Interviewer: How does a binder grip a site where aromatic rings sit among acidic and basic side chains? The target is Activator of Hsp90 ATPase homolog 1-like protein.

Its sequence is: MEIPNITRHLQVPVPPDQAYTKFVYEINEWWPKAYTWSGEKLLNFRIHPAVNGLCTETGPNEFRCDWGRVIYITEGESIAFLWQIGPDRTPEPDPDKASEVFLHFFKESDQKTRIDFGHRHFARHGQKGGWYREAMNNPEGWDFILDKFIQYCSA

The starting nanobody is: QVKLEESGGGLVQAGRSLRLSCAASEHLDSRYVMGWFRQAPGKERESVAVISWSTGRTSYADSVKGRFTISRDNAKKTLYLQMNSLKPEDTAVYYCAALGVRDNGRFSWGQGTQVTVSS

In silico complex, binder last:
Amino acid sequence: MEIPNITRHLQVPVPPDQAYTKFVYEINEWWPKAYTWSGEKLLNFRIHPAVNGLCTETGPNEFRCDWGRVIYITEGESIAFLWQIGPDRTPEPDPDKASEVFLHFFKESDQKTRIDFGHRHFARHGQKGGWYREAMNNPEGWDFILDKFIQYCSA
Amino acid sequence: QVKLEESGGGLVQAGRSLRLSCAASEHLDSRYVMGWFRQAPGKERESVAVISWSTGRTSYADSVKGRFTISRDNAKKTLYLQMNSLKPEDTAVYYCAALGVRDNGRFSWGQGTQVTVSS
């Protein structure tokens, strides 16, 4: 079963270095809590910005779980990370069973950034991968999450 | 939580057709990705066909492509799987499934319906 990538093109009203910082370093400020394991009790949601850096959620009762791993990074310009959340929204520690999310930040003007977003390799999630791709491609999937990021950049 | 109930399974000779139905407890809309899985004895449950409500996109396992067709009837809250040119390797329990799209999305499963294809 061939599973198409998800691609999106965003514009945000900040310079590229600020857009990158807000996405990578400030993800805890804009990522929707309902789209985490901990929900409203979320303590932290973080990307460690280095190759092999873990993407991690922490919550109450010492809850800690990795949701990704950085595989490619050029500070201020691009980042890619394994998406280690399975189709049932459970952790997927095996990197060979993880999909991949990537972003590239381009200068559109002095106060505007164009961002190319993608999510690929859904087939690595197994038999539910195509279903997962359709769910994340839905308006309530990545569009909802990325709209929160755009709102954060626009505030 | 949507509840799903399959029907239409049975014993059929190779080369013939069956139509599976899946009745849903509520109206099906863009909140769901819907479709069918199957599980043969001793095998892992596998995706057969999926339809995205938001885009209308359908997708099929390579082993059934060209032979099976997924469709829906929103007025009847029903999902269908038309299975043509059945082969013995299509023998399995067929499950209707719905994947919620929002937040902590999870699969809802029907009870399954047996399809047995004899040579």

Designer: It must cover greasy surfaces while finding partners for the polar groups beside them. Every structure and binding effect here is a prediction, not an experimental finding. Numbering runs sequentially along each chain, without an antibody scheme, and substitutions are always in the binder.

Interviewer: Round one makes T55Y and V101D. T55 grazes target E134 and N137, while V101 rests against target A135, N138 and E140. Is that bad news?

Designer: Yes, predicted binding suffers badly, and no reliable pose emerges. Aspartate may repel target E140, though either substitution could be responsible. The starting nanobody remains the working design.

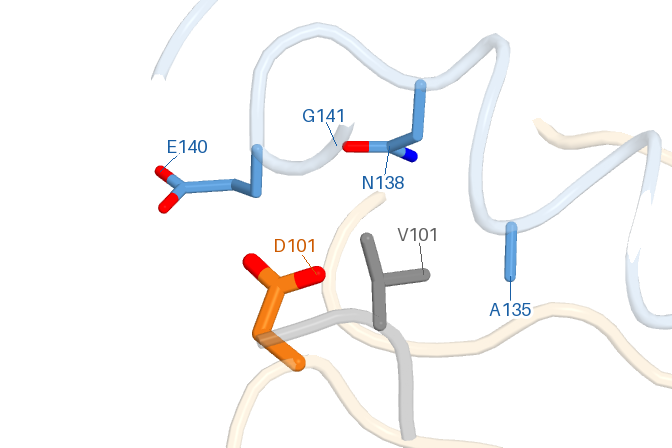
V101D overlaid on the earlier pose, with the old side chain gray, the new orange, and target A135, N138 and E140 blue. Here and below, any dashes link polar atoms that lie close in one sampled model; only those that persist from model to model count as bonds in the text.

Interviewer: R57 touches target P4 and forms a salt bridge with E134 near R133. F107 contacts target K128 and W131. Would R57L with F107E leave binding unaffected?

Designer: No, modelled binding drops sharply, leaving the pose uncertain. Losing a salt bridge and putting charge against tryptophan are both plausible costs.

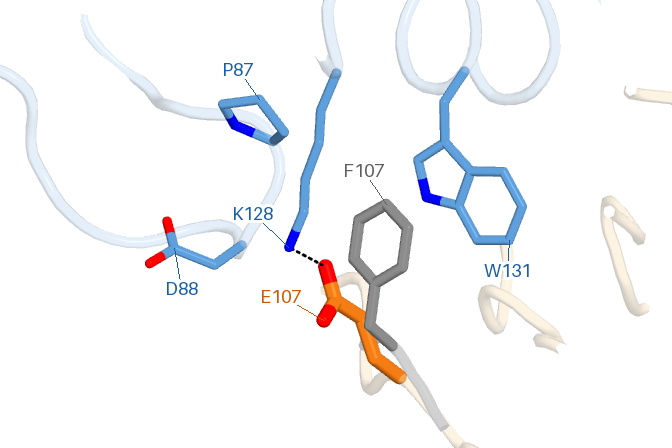
F107E with target K128 and W131.

Interviewer: S59 brushes target M1, A97 meets target W131, and V101 meets target A135, N138 and E140. Do S59M, A97Y and V101Q reduce the hold?

Designer: Yes, the predicted hold is much reduced. Tyrosine might crowd target W131, but without a dependable pose that is conjecture.

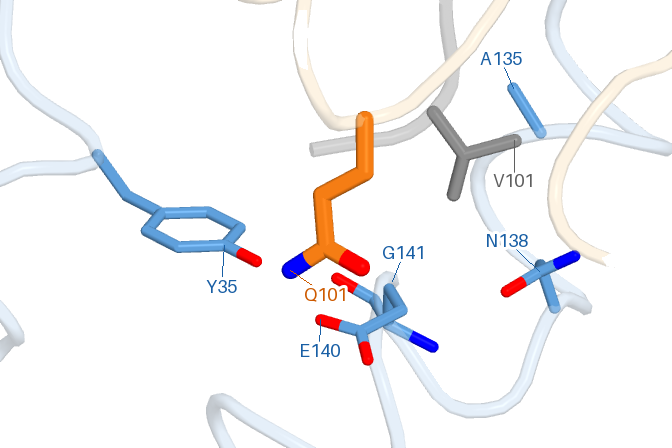
V101Q overlaid on the earlier pose, with target A135, N138 and E140.

Interviewer: Next come S52D, R57P and G100H. S52 and R57 both engage target E134, and G100 skims target R89. Does binding suffer?

Designer: Yes, heavily, in the prediction. P57 and H100 make no lasting contact, and D52 sits near target E134, probably trading attraction for repulsion.

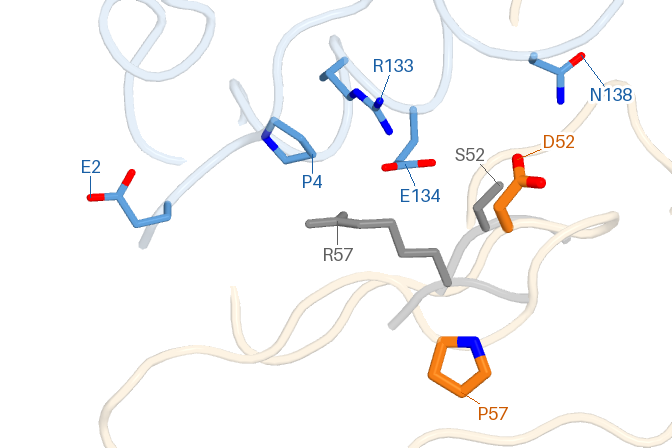
R57P and S52D with target P4, R133 and E134.

Interviewer: A98 grazes target W131, and R102 pairs with target E140. Would A98N and R102L leave binding as it is?

Designer: No, computed binding falls steeply, with no trustworthy pose. The missing salt bridge may contribute.

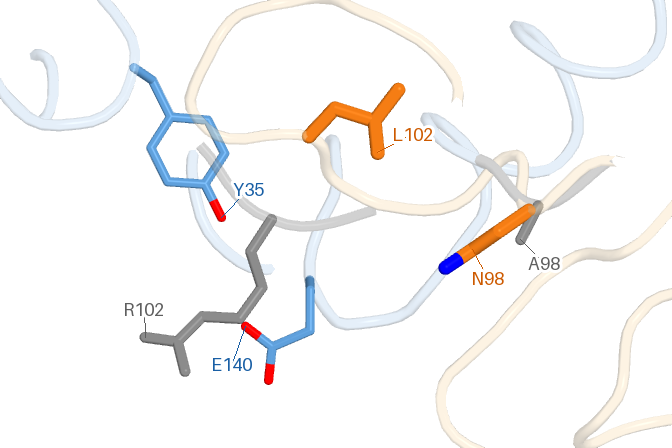
R102L and A98N overlaid on the earlier pose, with target Y35 and E140.

Interviewer: S30 makes a backbone hydrogen bond to target N138, G35 brushes target W131, and F107 lies against target K128 and W131. Do S30R, G35A and F107Y loosen the grip?

Designer: Yes, the expected grip is far looser, and the pose is unresolved. Space around target W131 may be tight.

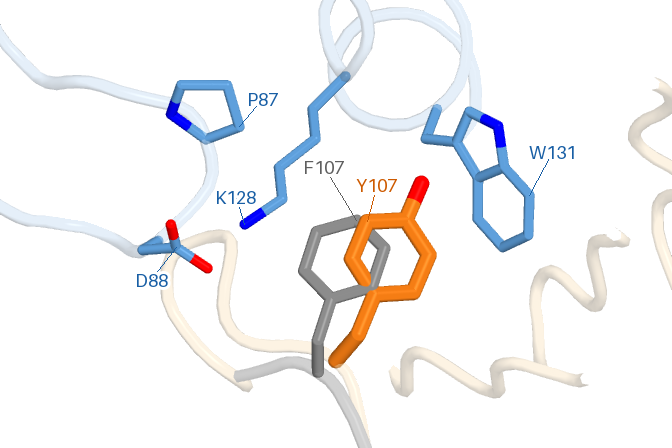
F107Y overlaid on the earlier pose, with target K128 and W131.

Interviewer: In the binder's CDR3 loop, G100 skims target R89 and D103 has no stable partner. Are G100Y and D103Q bad news?

Designer: No, good news: predicted binding rises, and this becomes the working design. Q103 meets target Y35 and makes a backbone hydrogen bond to R89. Y100 finds no steady partner, and V101 loses target E140. The contacts suggest glutamine helps, without isolating it.

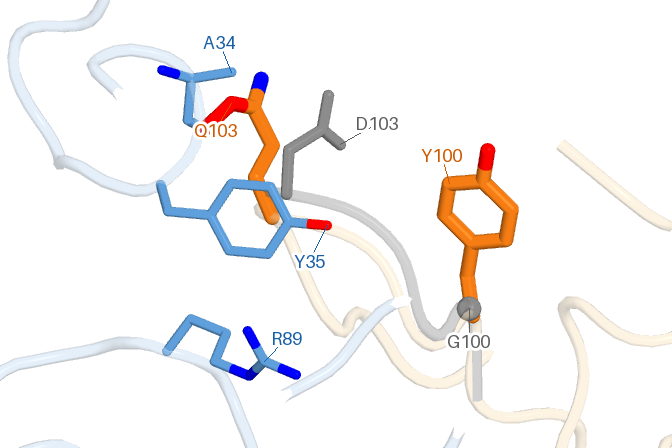
D103Q and G100Y with target A34, Y35 and R89.

Interviewer: Now Q103 has those contacts, R57 still pairs with target E134, and G105 grazes target R89. Would R57S, Q103L and G105M leave binding unchanged?

Designer: No, modelled binding drops a long way. L103 contacts target A34 and Y35, and M105 reaches target R89, Y132 and A135, but S57 hardly meets target E134. Added greasy contact apparently cannot replace the lost polar interactions.

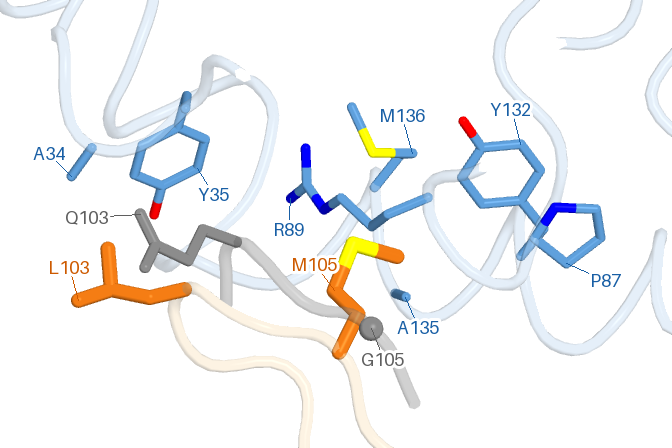
Q103L and G105M with target A34, Y35, R89 and Y132.

Interviewer: R57 and R102 form salt bridges with target E134 and E140, and L99 covers target W131 and A135. Do R57K, L99Y and R102L weaken the hold?

Designer: Yes, the computed hold is far weaker. Y99 adds target Y132 and a hydrogen bond to P87's backbone, and L102 touches target Y35 and E140. However, both salt bridges vanish. K57 only grazes target E134, suggesting that positive charge alone does not reproduce arginine's reach.

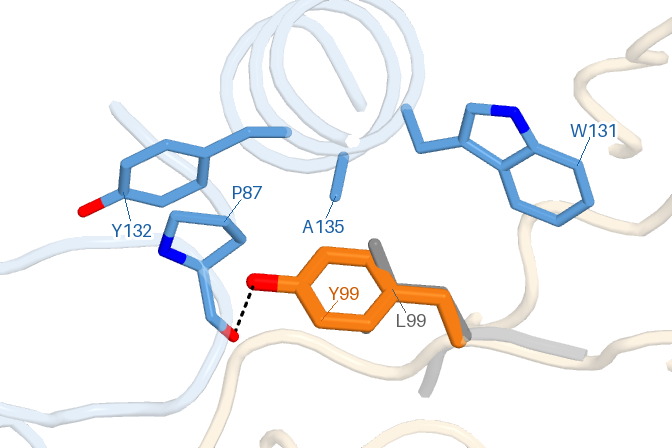
L99Y with target P87, W131, Y132 and A135.

Interviewer: R31 brushes target E140, V50 rests on target W131, and R106 has no regular contact. Do R31S, V50Y and R106K hurt binding?

Designer: No, predicted binding improves, and all three enter the working design. S31 hydrogen bonds to target E140, Y50 spans target G130, W131 and E134, and K106 stays free. The larger ring plausibly covers more of the helix, though serine may share the credit.

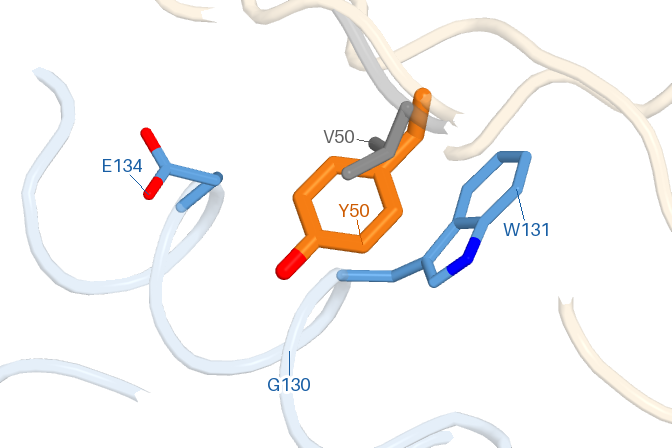
V50Y with target G130, W131 and E134.

Interviewer: A97 contacts target W131, Y100 lacks a partner, and G105 skims target R89. Would A97G, Y100G and G105Q leave binding unaffected?

Designer: No, expected binding rises, and these carry forward too. G100 makes a backbone hydrogen bond to target R89, while G97 and Q105 only graze target W131 and R89 respectively. S30 switches its hydrogen bond from target N138 to E140, replacing that of S31. Glycine may let CDR3 settle more comfortably.

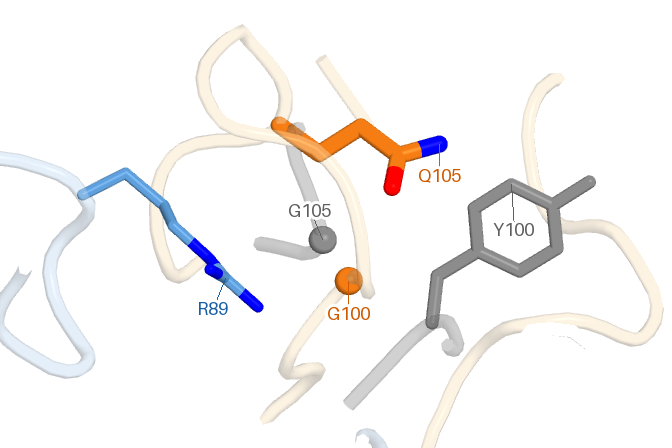
Y100G and G105Q with target R89.

Interviewer: S31 now lies against target E140. Y50 hydrogen bonds to target G130's backbone, and Q103 to target Y35's backbone while touching T36, W37 and I85. Do S31R, Y50V and Q103D reduce the hold?

Designer: Yes, the modelled hold is greatly reduced. R31 disengages, V50 keeps only target W131, and D103 gains a salt bridge to target R89 but loses W37 and I85. That bridge seemingly cannot offset the lost fit.

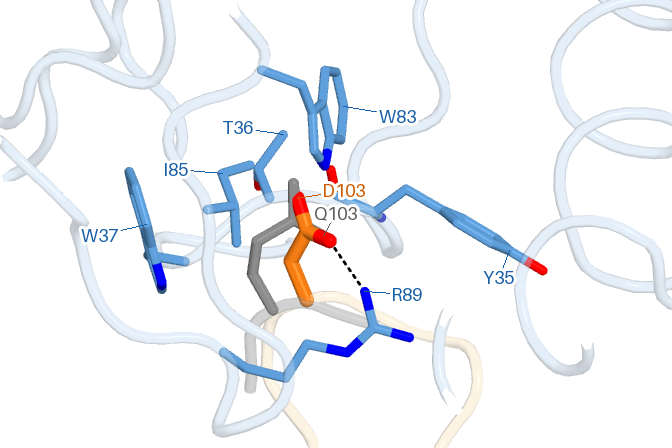
Q103D with target Y35, W37, I85 and R89.

Interviewer: S30 and S31 engage target E140, and S52 contacts target E134 and N138. Are S30L, S31H and S52T bad news?

Designer: Yes, predicted binding suffers greatly. H31 and T52 hydrogen bond to target N138 and E134 respectively, but L30 disengages and S54 loses its bond to target E140. Depriving that carboxylate of two hydroxyl partners may be costly.

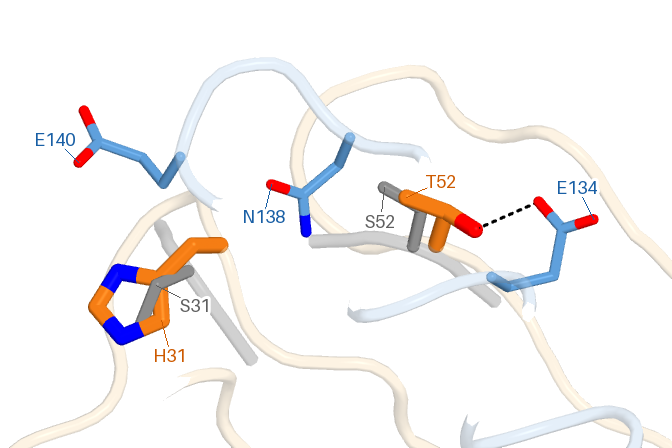
S52T and S31H with target E134, N138 and E140.

Interviewer: T55 brushes target E134, N138 and P139, and R102 now rests on target A34 and Y35. Would T55D and R102L be neutral?

Designer: No, computed binding drops, though less severely. D55 has no stable contact, while L102 keeps target Y35 and adds a backbone bond to R89. Aspartate may be unwelcome near this acidic patch.

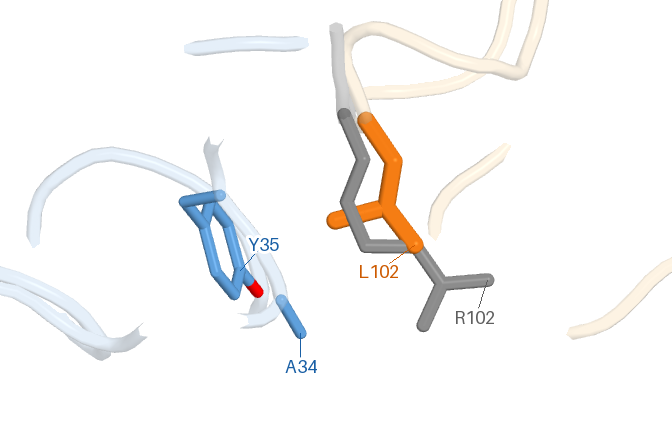
R102L with target A34 and Y35.

Interviewer: S31 touches target E140, and Q103 engages target Y35, T36, W37 and I85. With Y50 retained, do S31R and Q103D loosen the grip?

Designer: Yes, the predicted grip is far looser. R31 again disengages, and D103 pairs with target R89 but loses T36, W37 and I85. This pair is enough for a large loss, possibly through poorer loop fit.

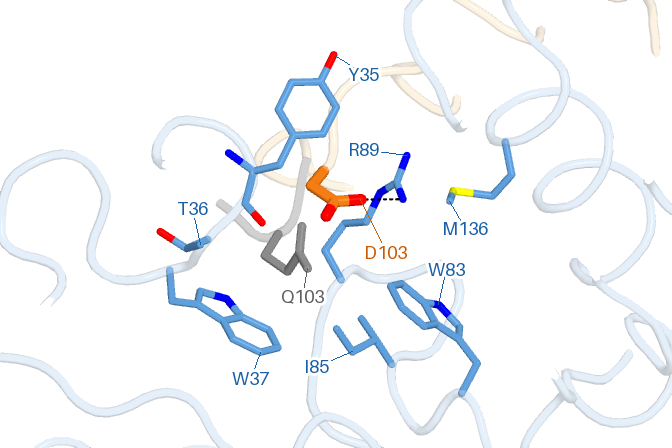
Q103D with target Y35, T36, W37 and R89.

Interviewer: V33 contacts target W131, E134 and A135, S54 hydrogen bonds to target E140, and T55 grazes target P139. Do V33L, S54T and T55Y harm binding?

Designer: Yes, modelled binding suffers badly. L33 keeps the same partners, while T54 and Y55 lean on target P139. Binder S47 loses its backbone bond to target Q127, so the extra bulk may shift the interface.

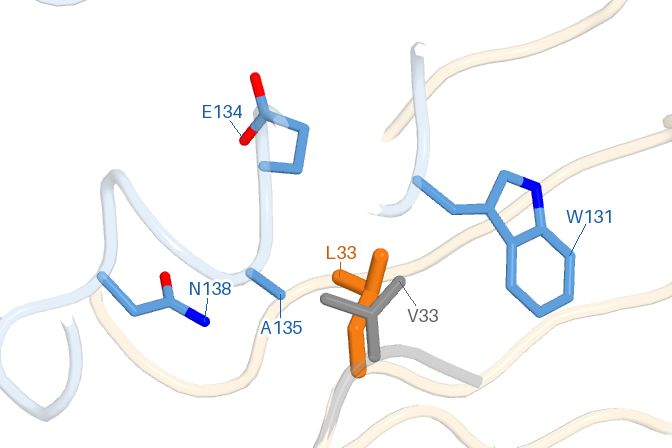
V33L with target W131, E134 and A135.

Interviewer: Which design comes out best?

Designer: The working design from round eleven, predicted to bind far better than the start. It carries R31S, V50Y, A97G, D103Q, G105Q and R106K.

Its sequence is: QVKLEESGGGLVQAGRSLRLSCAASEHLDSSYVMGWFRQAPGKERESVAYISWSTGRTSYADSVKGRFTISRDNAKKTLYLQMNSLKPEDTAVYYCGALGVRQNQKFSWGQGTQVTVSS

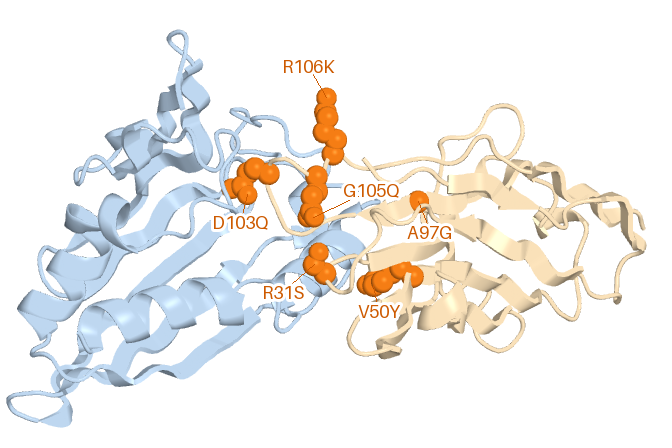
The final complex, with the target pale blue, the binder pale orange and side chains that differ from the start as orange spheres.

Interviewer: What does this target want from a binder?

Designer: The predictions favor hydrophobic and aromatic cover for target W131, supplied by binder V33, F37, Y50, L99 and F107. They favor small hydroxyl side chains at binder 30, 31, 52 and 54, facing target E134, N138 and E140, with arginine at binder 57 beside target E134. In CDR3, they favor backbone bonds from G100 and V101 to target R89, R102 against target Y35, and neutral glutamine at 103 reaching the target's Y35 to W37 loop.

They disfavor designs that replace binder R57, enlarge those serines or place acids near target E134 and E140. Because the substitutions come in groups, these preferences are inferences, and an extra contact or salt bridge does not by itself promise better predicted binding.